Interviewer: The target is a DUF2141 domain-containing protein from Carboxylicivirga, possibly just one domain of it.

Target sequence: METVILSAKNRNEYVELTTGVKLVTIEVSRQNCKDVLLEVVDEQGQSKGKPLEKWLPQIKAKNIAGLRFMMNDFSTKPIEIKLTWK

Starting nanobody, numbered sequentially along the chain: DVQLVESGGGVVQPGGSLRLSCVASGYNFSKLAMGWYRQAPGKEREKVAHIFNAEFIFYADSAKGRFTISRDESKNTVYLQMNSLRPEDTAAYYCRAHDIKDDIDYWGQGTLVTVSS

Co-folded model of the target and the binder:
């Protein structure tokens, strides 16, 4: 399990996953998921970005290499995101 | 290295419209989060609009309903369509590019918008 905290002082985070991940479960402590972009990165380095709420509650893909989070410029409240993968 | 060139500023009457453009070069445009900021004389620079893609677009309260941000991937260009302009919209408008992967900001030189009352 990994916890990501986004805030006005730390708007971007990247989580590198282990090899062969096909499922990521996402728990958010707040309902401001529209304010966070989640970019799912595959093993070829290609990525797709959507608002975090559009990925909830789980990301399923052939291969997931990493997750990149960006809080929009207008948001000021911290957001906690809990991740579990396999 | 990203270079940003704004254009489209000018002088308009209240109620008028302007379309600002910002051409980005020197990087993969699709990986940049783009935004518009403005700074009026004697005031702090403020956020106006922010876009990553069609599903990730945000506006300041002062811009909602009047301004529209958009991007054209084929031209490496972000736009700000400004309608129903008011004297308080008078400012220098700056394009911002944010390289999310490397967490680096790039700024244009600005384009001046004057709304005469």
């Amino acid at each position: 399990m990994e916890t990501v905290i986004l805030s006005a002082k730390n708007r971007n985070e990247y989580v590198e996953l282990t090899t062969g991940v096909k499922l990521v479960t996402i728990e958010v402590s707040r309902q401001n998921c529209k304010d966070v972009l989640l970019e799912v990165v595959d093993e070829q380095g290609q990525s797709k970005g959507k608002p975090l709420e559009k990925w909830l509650p789980q990301i399923k893909a052939k291969n997931i290499a990493g997750l990149r989070f960006m809080m929009n410029d207008f948001s000021t409240k911290p957001i906690e995101i809990k991740l579990t993968w396999k | 290295d990203v270079q940003l060139v704004e254009s489209g500023g000018g002088v308009v009457q209240p109620g008028g419209s302007l379309r600002l453009s910002c051409v980005a070069s020197g990087y993969n445009f699709s990986k940049l989060a783009m935004g518009w900021y403005r700074q009026a004389p004697g005031k702090e620079r403020e956020k106006v609009a922010h876009i990553f893609n069609a599903e990730f677009i945000f506006y300041a309260d002062s811009a909602k309903g009047r301004f529209t941000i958009s991007r054209d991937e084929s031209k490496n260009t972000v736009y700000l369509q400004m309608n129903s302009l008011r004297p308080e919209d008078t400012a220098a408008y700056y394009c911002r590019a944010h390289d999310i992967k490397d967490d680096i900001d790039y700024w244009g030189q600005g384009t001046l918008v004057t709304v005469s009352s």

Designer: The structures and binding outcomes here are all computed predictions, with no measured affinities behind them.

Interviewer: Is E55D, in the binder's CDR2, expected to increase affinity for the target?

Designer: No, a decrease is expected. In the starting design, our baseline, E55 rests against the target's P51 and forms a salt bridge with its K54. Aspartate keeps the charge but is one carbon shorter, so it may struggle to reach both. The mutant has no reliably predicted pose, and E55 stays.

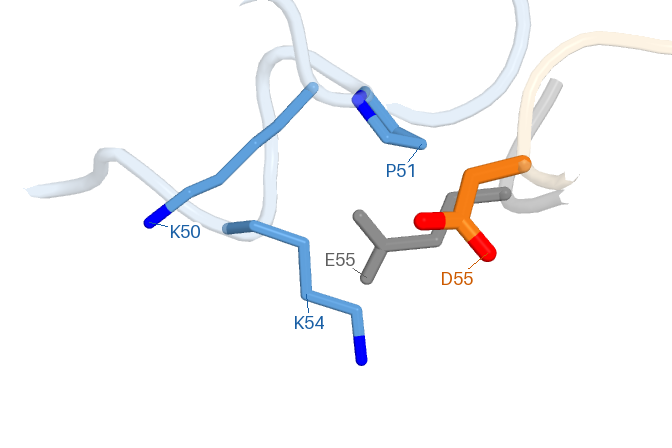
E55D near the target's K50, P51 and K54, with the old side chain in gray, the new one in orange and target residues in blue. The close-ups each come from a single predicted structure, whose polar contacts are dashed; a bond that most other predictions lack is treated as absent in the text.

Interviewer: And E55Y at the same position: an improvement or a regression over the baseline?

Designer: A predicted regression. Tyrosine has plenty of reach, but no negative charge to pair with the target's K54, and the binder's placement is again uncertain. Taken together, the two mutants suggest that this position needs both the length and the charge of glutamate.

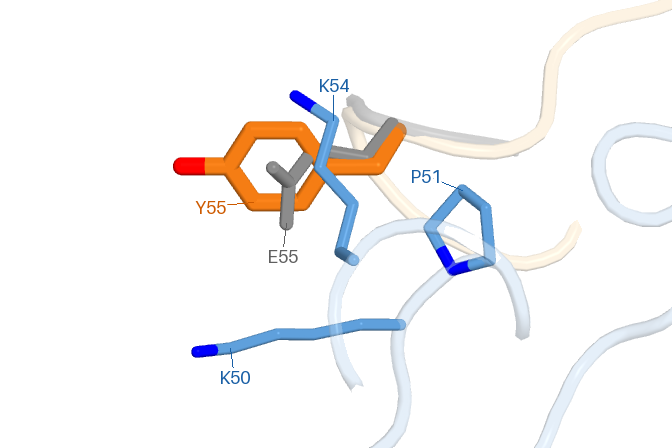
E55Y laid onto the baseline's pose, beside the target's K50, P51 and K54.

Interviewer: Would F58I, also in CDR2, be a step backward?

Designer: Yes, predicted binding worsens. The binder's F58 lies against N72 and F74 in a target loop. Isoleucine is still hydrophobic, but it is smaller and branched, and probably can't replace the flat face of a ring. No dependable pose emerges, and F58 is kept.

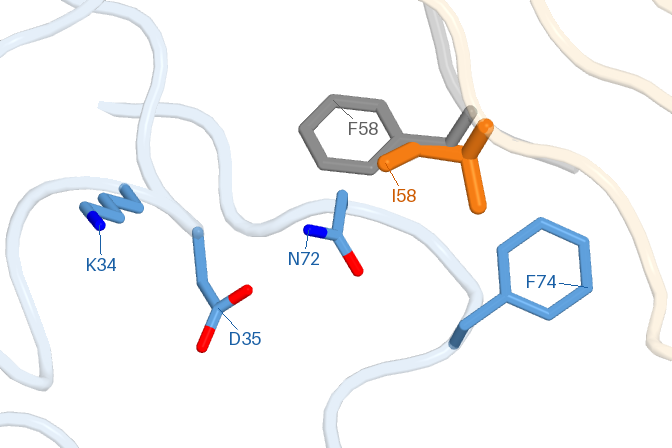
F58I with the target's K34, D35, N72 and F74.

Interviewer: Gain, loss or no change from F56Y in CDR2?

Designer: A large predicted loss. The binder's F56 is surrounded by the target's D35, V36, L37, M70 and N72. Tyrosine adds only a hydroxyl, but in a snug, partly hydrophobic site that group needs both room and a hydrogen-bond partner. It may find neither, though the mutant's pose is too uncertain to tell.

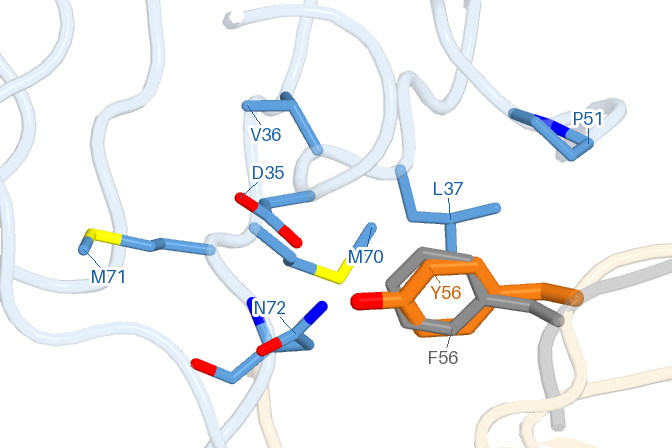
F56Y among the target's D35, V36, L37, P51, M70, M71 and N72.

Interviewer: Should we expect higher affinity from I104T, in CDR3?

Designer: No, essentially no change is expected. Neither the binder's isoleucine nor the smaller, more polar threonine makes lasting contact with the target, which probably explains the indifference. The baseline keeps I104.

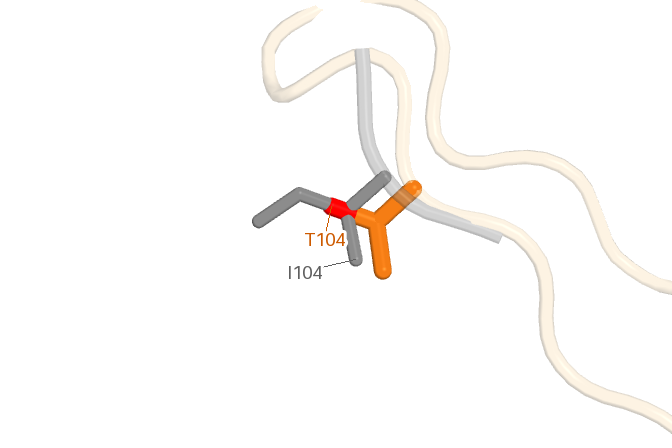
I104T, with no target residue close enough to be drawn.

Interviewer: In terms of binding, is K101Q in CDR3 an improvement or a regression?

Designer: A large regression, by the prediction. The binder's K101 lies against the target's R68. Both are positive, so a neutral glutamine might seem more comfortable, yet the mutant cannot be placed with confidence. Lysine's long carbon chain may be useful against the arginine, but that contact hardly explains so big a drop.

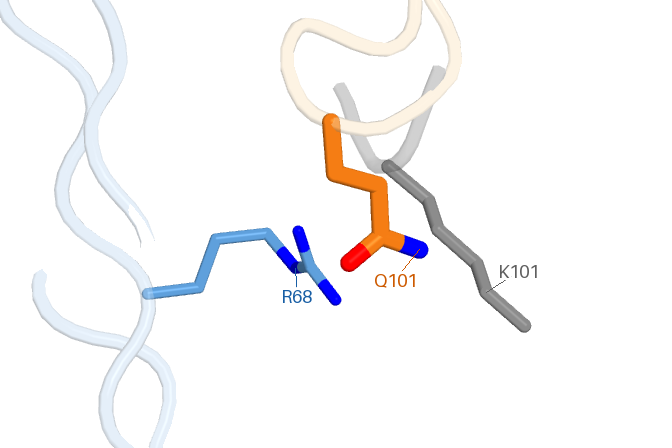
K101Q laid onto the baseline's pose, next to the target's R68.

Interviewer: Would N28P in CDR1, together with D103N in CDR3, set the binder back?

Designer: No, the pair is a predicted step forward and becomes the baseline. Binder position 28 has no stable target contact as either residue. At 103, aspartate's hydrogen bond to the target's N12 gives way to simple packing by asparagine. Elsewhere, the binder's H50 takes over from its K47 in hydrogen bonding to the target's D73 backbone, and the binder's A60 now meets the target's F74. Proline might stiffen CDR1, or removing a charge might help, but neither edit can be credited separately.

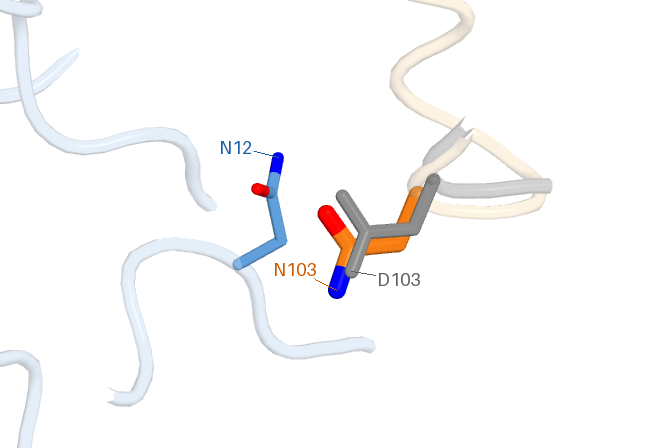
D103N beside the target's N12.

Interviewer: What about A33L in CDR1: gain, loss or no change?

Designer: A predicted gain, so it joins the baseline. Alanine already touches the target's M70, and leucine does too, presumably covering more of that flexible, hydrophobic side chain. The binder's F58 also picks up contact with the target's D35. The mutant comes out ahead even though H50 loses its hydrogen bond to the target's D73 backbone and N103 its contact with the target's N12.

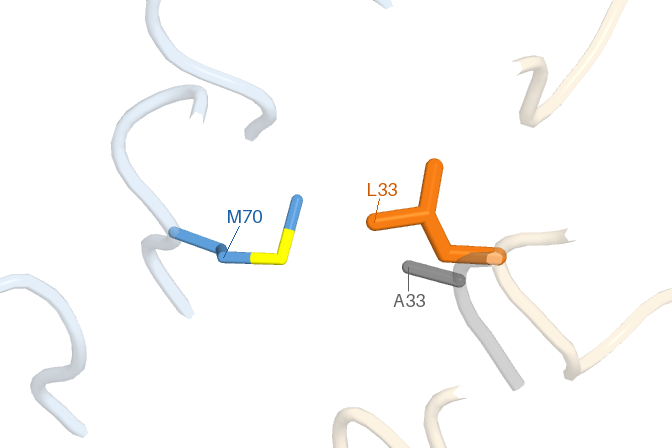
A33L next to the target's M70.

Interviewer: Is H98Y, in CDR3, expected to strengthen binding?

Designer: Yes, an increase is expected. The binder's histidine only grazes the target's N12 and M70, whereas tyrosine hydrogen bonds to N12 and packs against M70. Its longer side chain seems to suit a spot where polar and hydrophobic groups sit side by side. Y98 is carried forward.

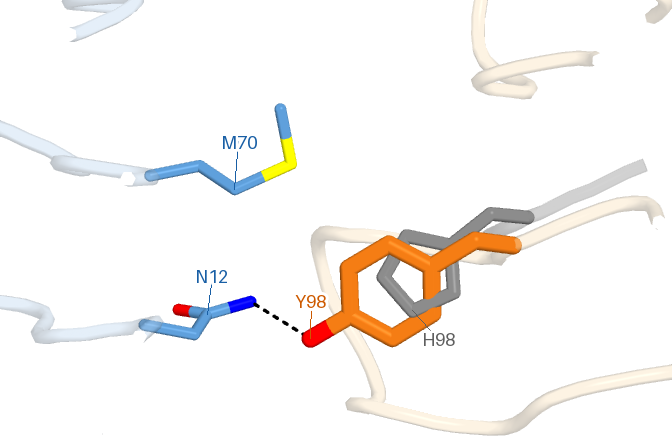
H98Y with the target's N12 and M70.

Interviewer: Back at binder position 101, is K101I better or worse than this baseline?

Designer: Far worse, as modelled. Lysine runs against the target's R68, while the shorter, branched isoleucine scarcely reaches it. The binder's K47 regains its hydrogen bond to the target's D73 backbone, without rescuing the mutant. As with glutamine, both length and positive charge are gone, so either could be what matters.

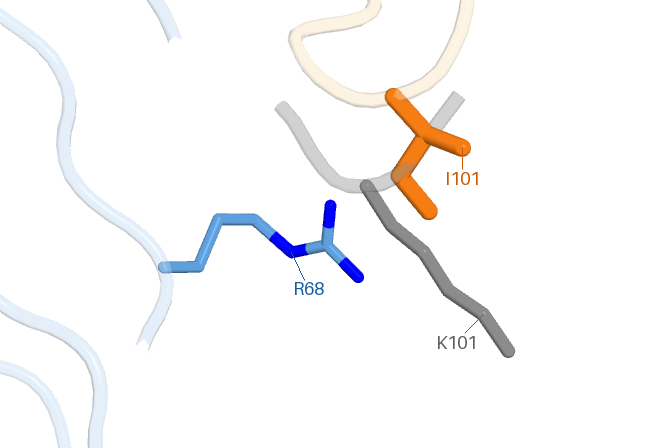
K101I beside the target's R68.

Interviewer: Would I100R, next door in CDR3, be a step backward?

Designer: Yes, predicted binding worsens sharply. In the baseline, I100 packs against the target's R68 and M70, and its backbone hydrogen bonds to the target's N12. Arginine loses that bond but keeps the packing, adding a salt bridge with the target's E39 and a hydrogen bond to the R68 backbone. The binder's Y98 also settles against N12. The new contacts look attractive and don't explain the result. Perhaps burying a bulky, charged group costs more than they return.

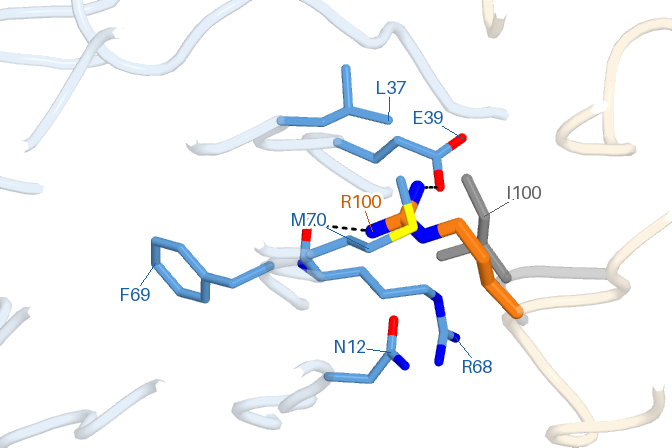
I100R among the target's N12, L37, E39, R68, F69 and M70.

Interviewer: Gain, loss or no change from Y98F?

Designer: A predicted loss. Phenylalanine still lies against the target's M70, but without a hydroxyl it can't hydrogen bond to the target's N12. The binder's N103 bonds to N12 instead, apparently not making up the difference. Since only the hydroxyl is removed, this suggests that tyrosine contributes through its polar tip as well as its ring.

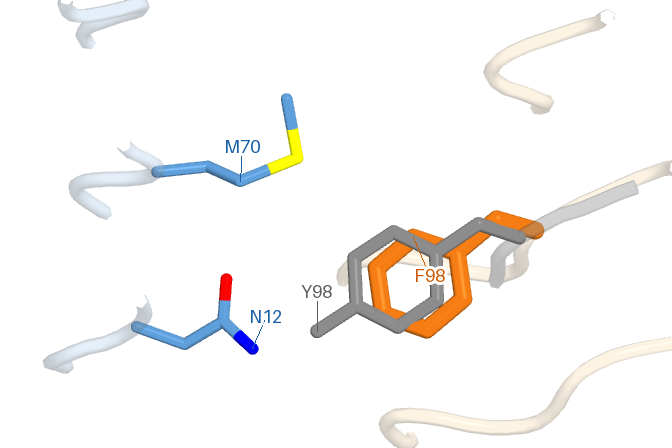
Y98F with the target's N12 and M70.

Interviewer: Is F52I, in CDR2, expected to raise affinity?

Designer: No, a large decrease is expected. The binder's F52 covers L37 on a target strand. Isoleucine would seem a reasonable partner for leucine, but the prediction no longer settles on a pose. The breadth of the ring probably matters here, beyond hydrophobicity alone.

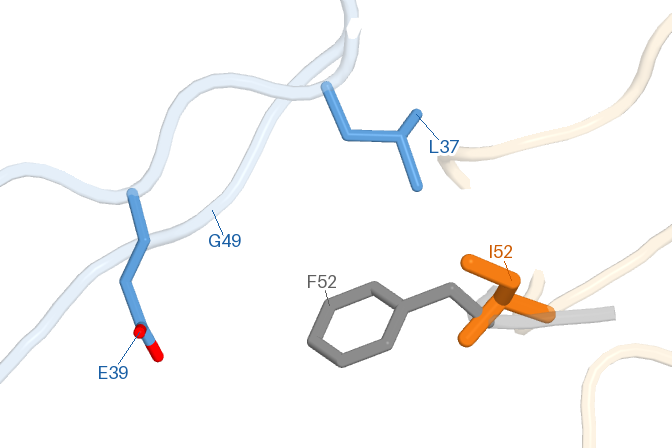
F52I near the target's L37, E39 and G49.

Interviewer: Is the mutant combining Y98N and K101E an improvement or a regression?

Designer: A large predicted regression. Asparagine at 98 loses the hydrogen bond to the target's N12 and only brushes its M70. Glutamate at 101 still lies against the target's R68 and hydrogen bonds to it through backbone, but forms no salt bridge despite the opposite charge. The binder's N103 gains contact with N12, while its F56 loses contact with M70. Thinner coverage of M70 is a plausible cause, but the two edits' effects can't be separated.

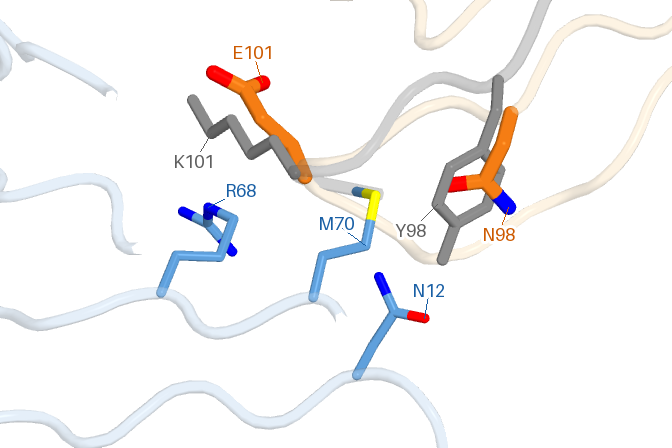
Y98N and K101E with the target's N12, R68 and M70.

Interviewer: Would F58K be a step backward for this binder?

Designer: Yes, predicted binding falls steeply. Like the phenylalanine, lysine touches the target's N72 and F74, and it adds a salt bridge with the target's D35 and a hydrogen bond to its K34 backbone. Those additions don't account for a drop. As with isoleucine, I infer that the ring is what's missed, since a thin, flexible chain can touch the same residues while covering them poorly.

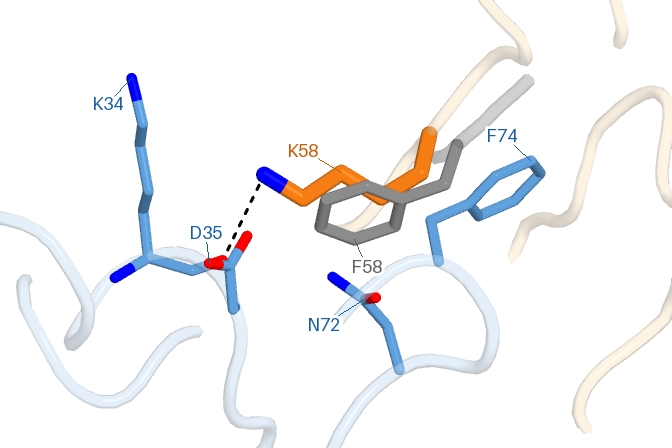
F58K with the target's K34, D35, N72 and F74.

Interviewer: Gain, loss or no change from K31F in CDR1 together with Y98Q?

Designer: A large predicted loss. In the baseline, K31 hydrogen bonds to both the side chain and the backbone of the target's S47, which a phenylalanine side chain cannot do. Glutamine at 98 could in principle bond to the target's N12, but has no ring to lay against its M70. With no trustworthy pose for the mutant, either edit or both could be responsible.

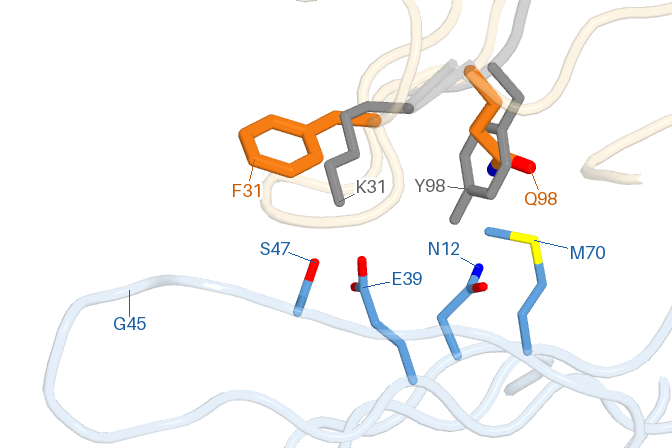
Y98Q and K31F with the target's N12, E39, G45, S47 and M70.

Interviewer: Are N53S and F58L together, both in CDR2, expected to increase affinity?

Designer: No, a large decrease is expected. The binder's N53 hydrogen bonds to the target's G49 backbone, which the shorter serine may not reach. Leucine removes the ring that meets the target's N72 and F74. That fits the other replacements at 58, but the pose is unresolved and I can't apportion the loss between the edits.

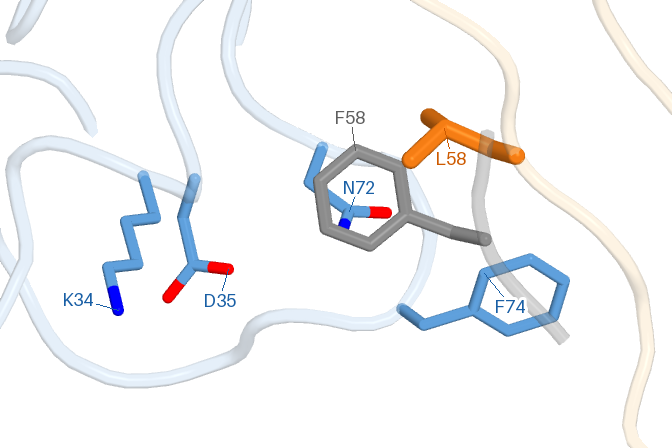
F58L near the target's K34, D35, N72 and F74.

Interviewer: Which design is best overall?

Designer: The one carrying N28P, A33L, H98Y and D103N. It is predicted to bind far better than the starting nanobody, and its interface is modelled with confidence.

Final sequence: DVQLVESGGGVVQPGGSLRLSCVASGYPFSKLLMGWYRQAPGKEREKVAHIFNAEFIFYADSAKGRFTISRDESKNTVYLQMNSLRPEDTAAYYCRAYDIKDNIDYWGQGTLVTVSS

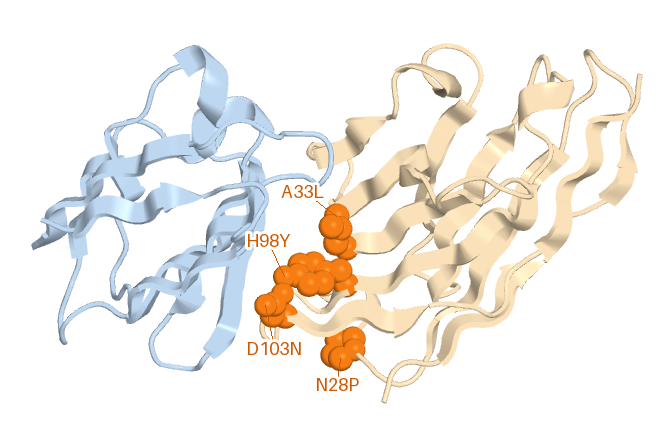
The whole final complex, with the target in pale blue, the binder in pale orange and the side chains that differ from the start as orange spheres.

Interviewer: So what does this target want from a binder?

Designer: The predictions favor hydrophobic coverage of the target's L37, M70 and F74. In CDR2, that means phenylalanine at 52 against L37, at 56 between L37 and M70, and at 58 against N72 and F74. M70 is best served when the binder also brings leucine at 33, isoleucine at 100 and tyrosine at 98, whose hydroxyl appears to reach the target's N12.

Around that patch, they favor the binder's E55 paired with the target's K54, and its K101 against the target's R68, although why lysine is preferred remains unclear. The best design also keeps hydrogen bonds from K31 to the target's S47 and from N53 to its G49, while Y37 and R96 hold its D73, though no single edit isolates those contacts. P28 and N103 are supported only as a pair, and binder position 104 tolerates threonine.

The predictions argue against replacing the CDR2 rings with aliphatic side chains, adding a hydroxyl at 56 or removing the one at 98, and shortening or neutralizing E55. They also disfavor trading hydrophobic packing for charge at 58 or 100, even when the model shows a new salt bridge.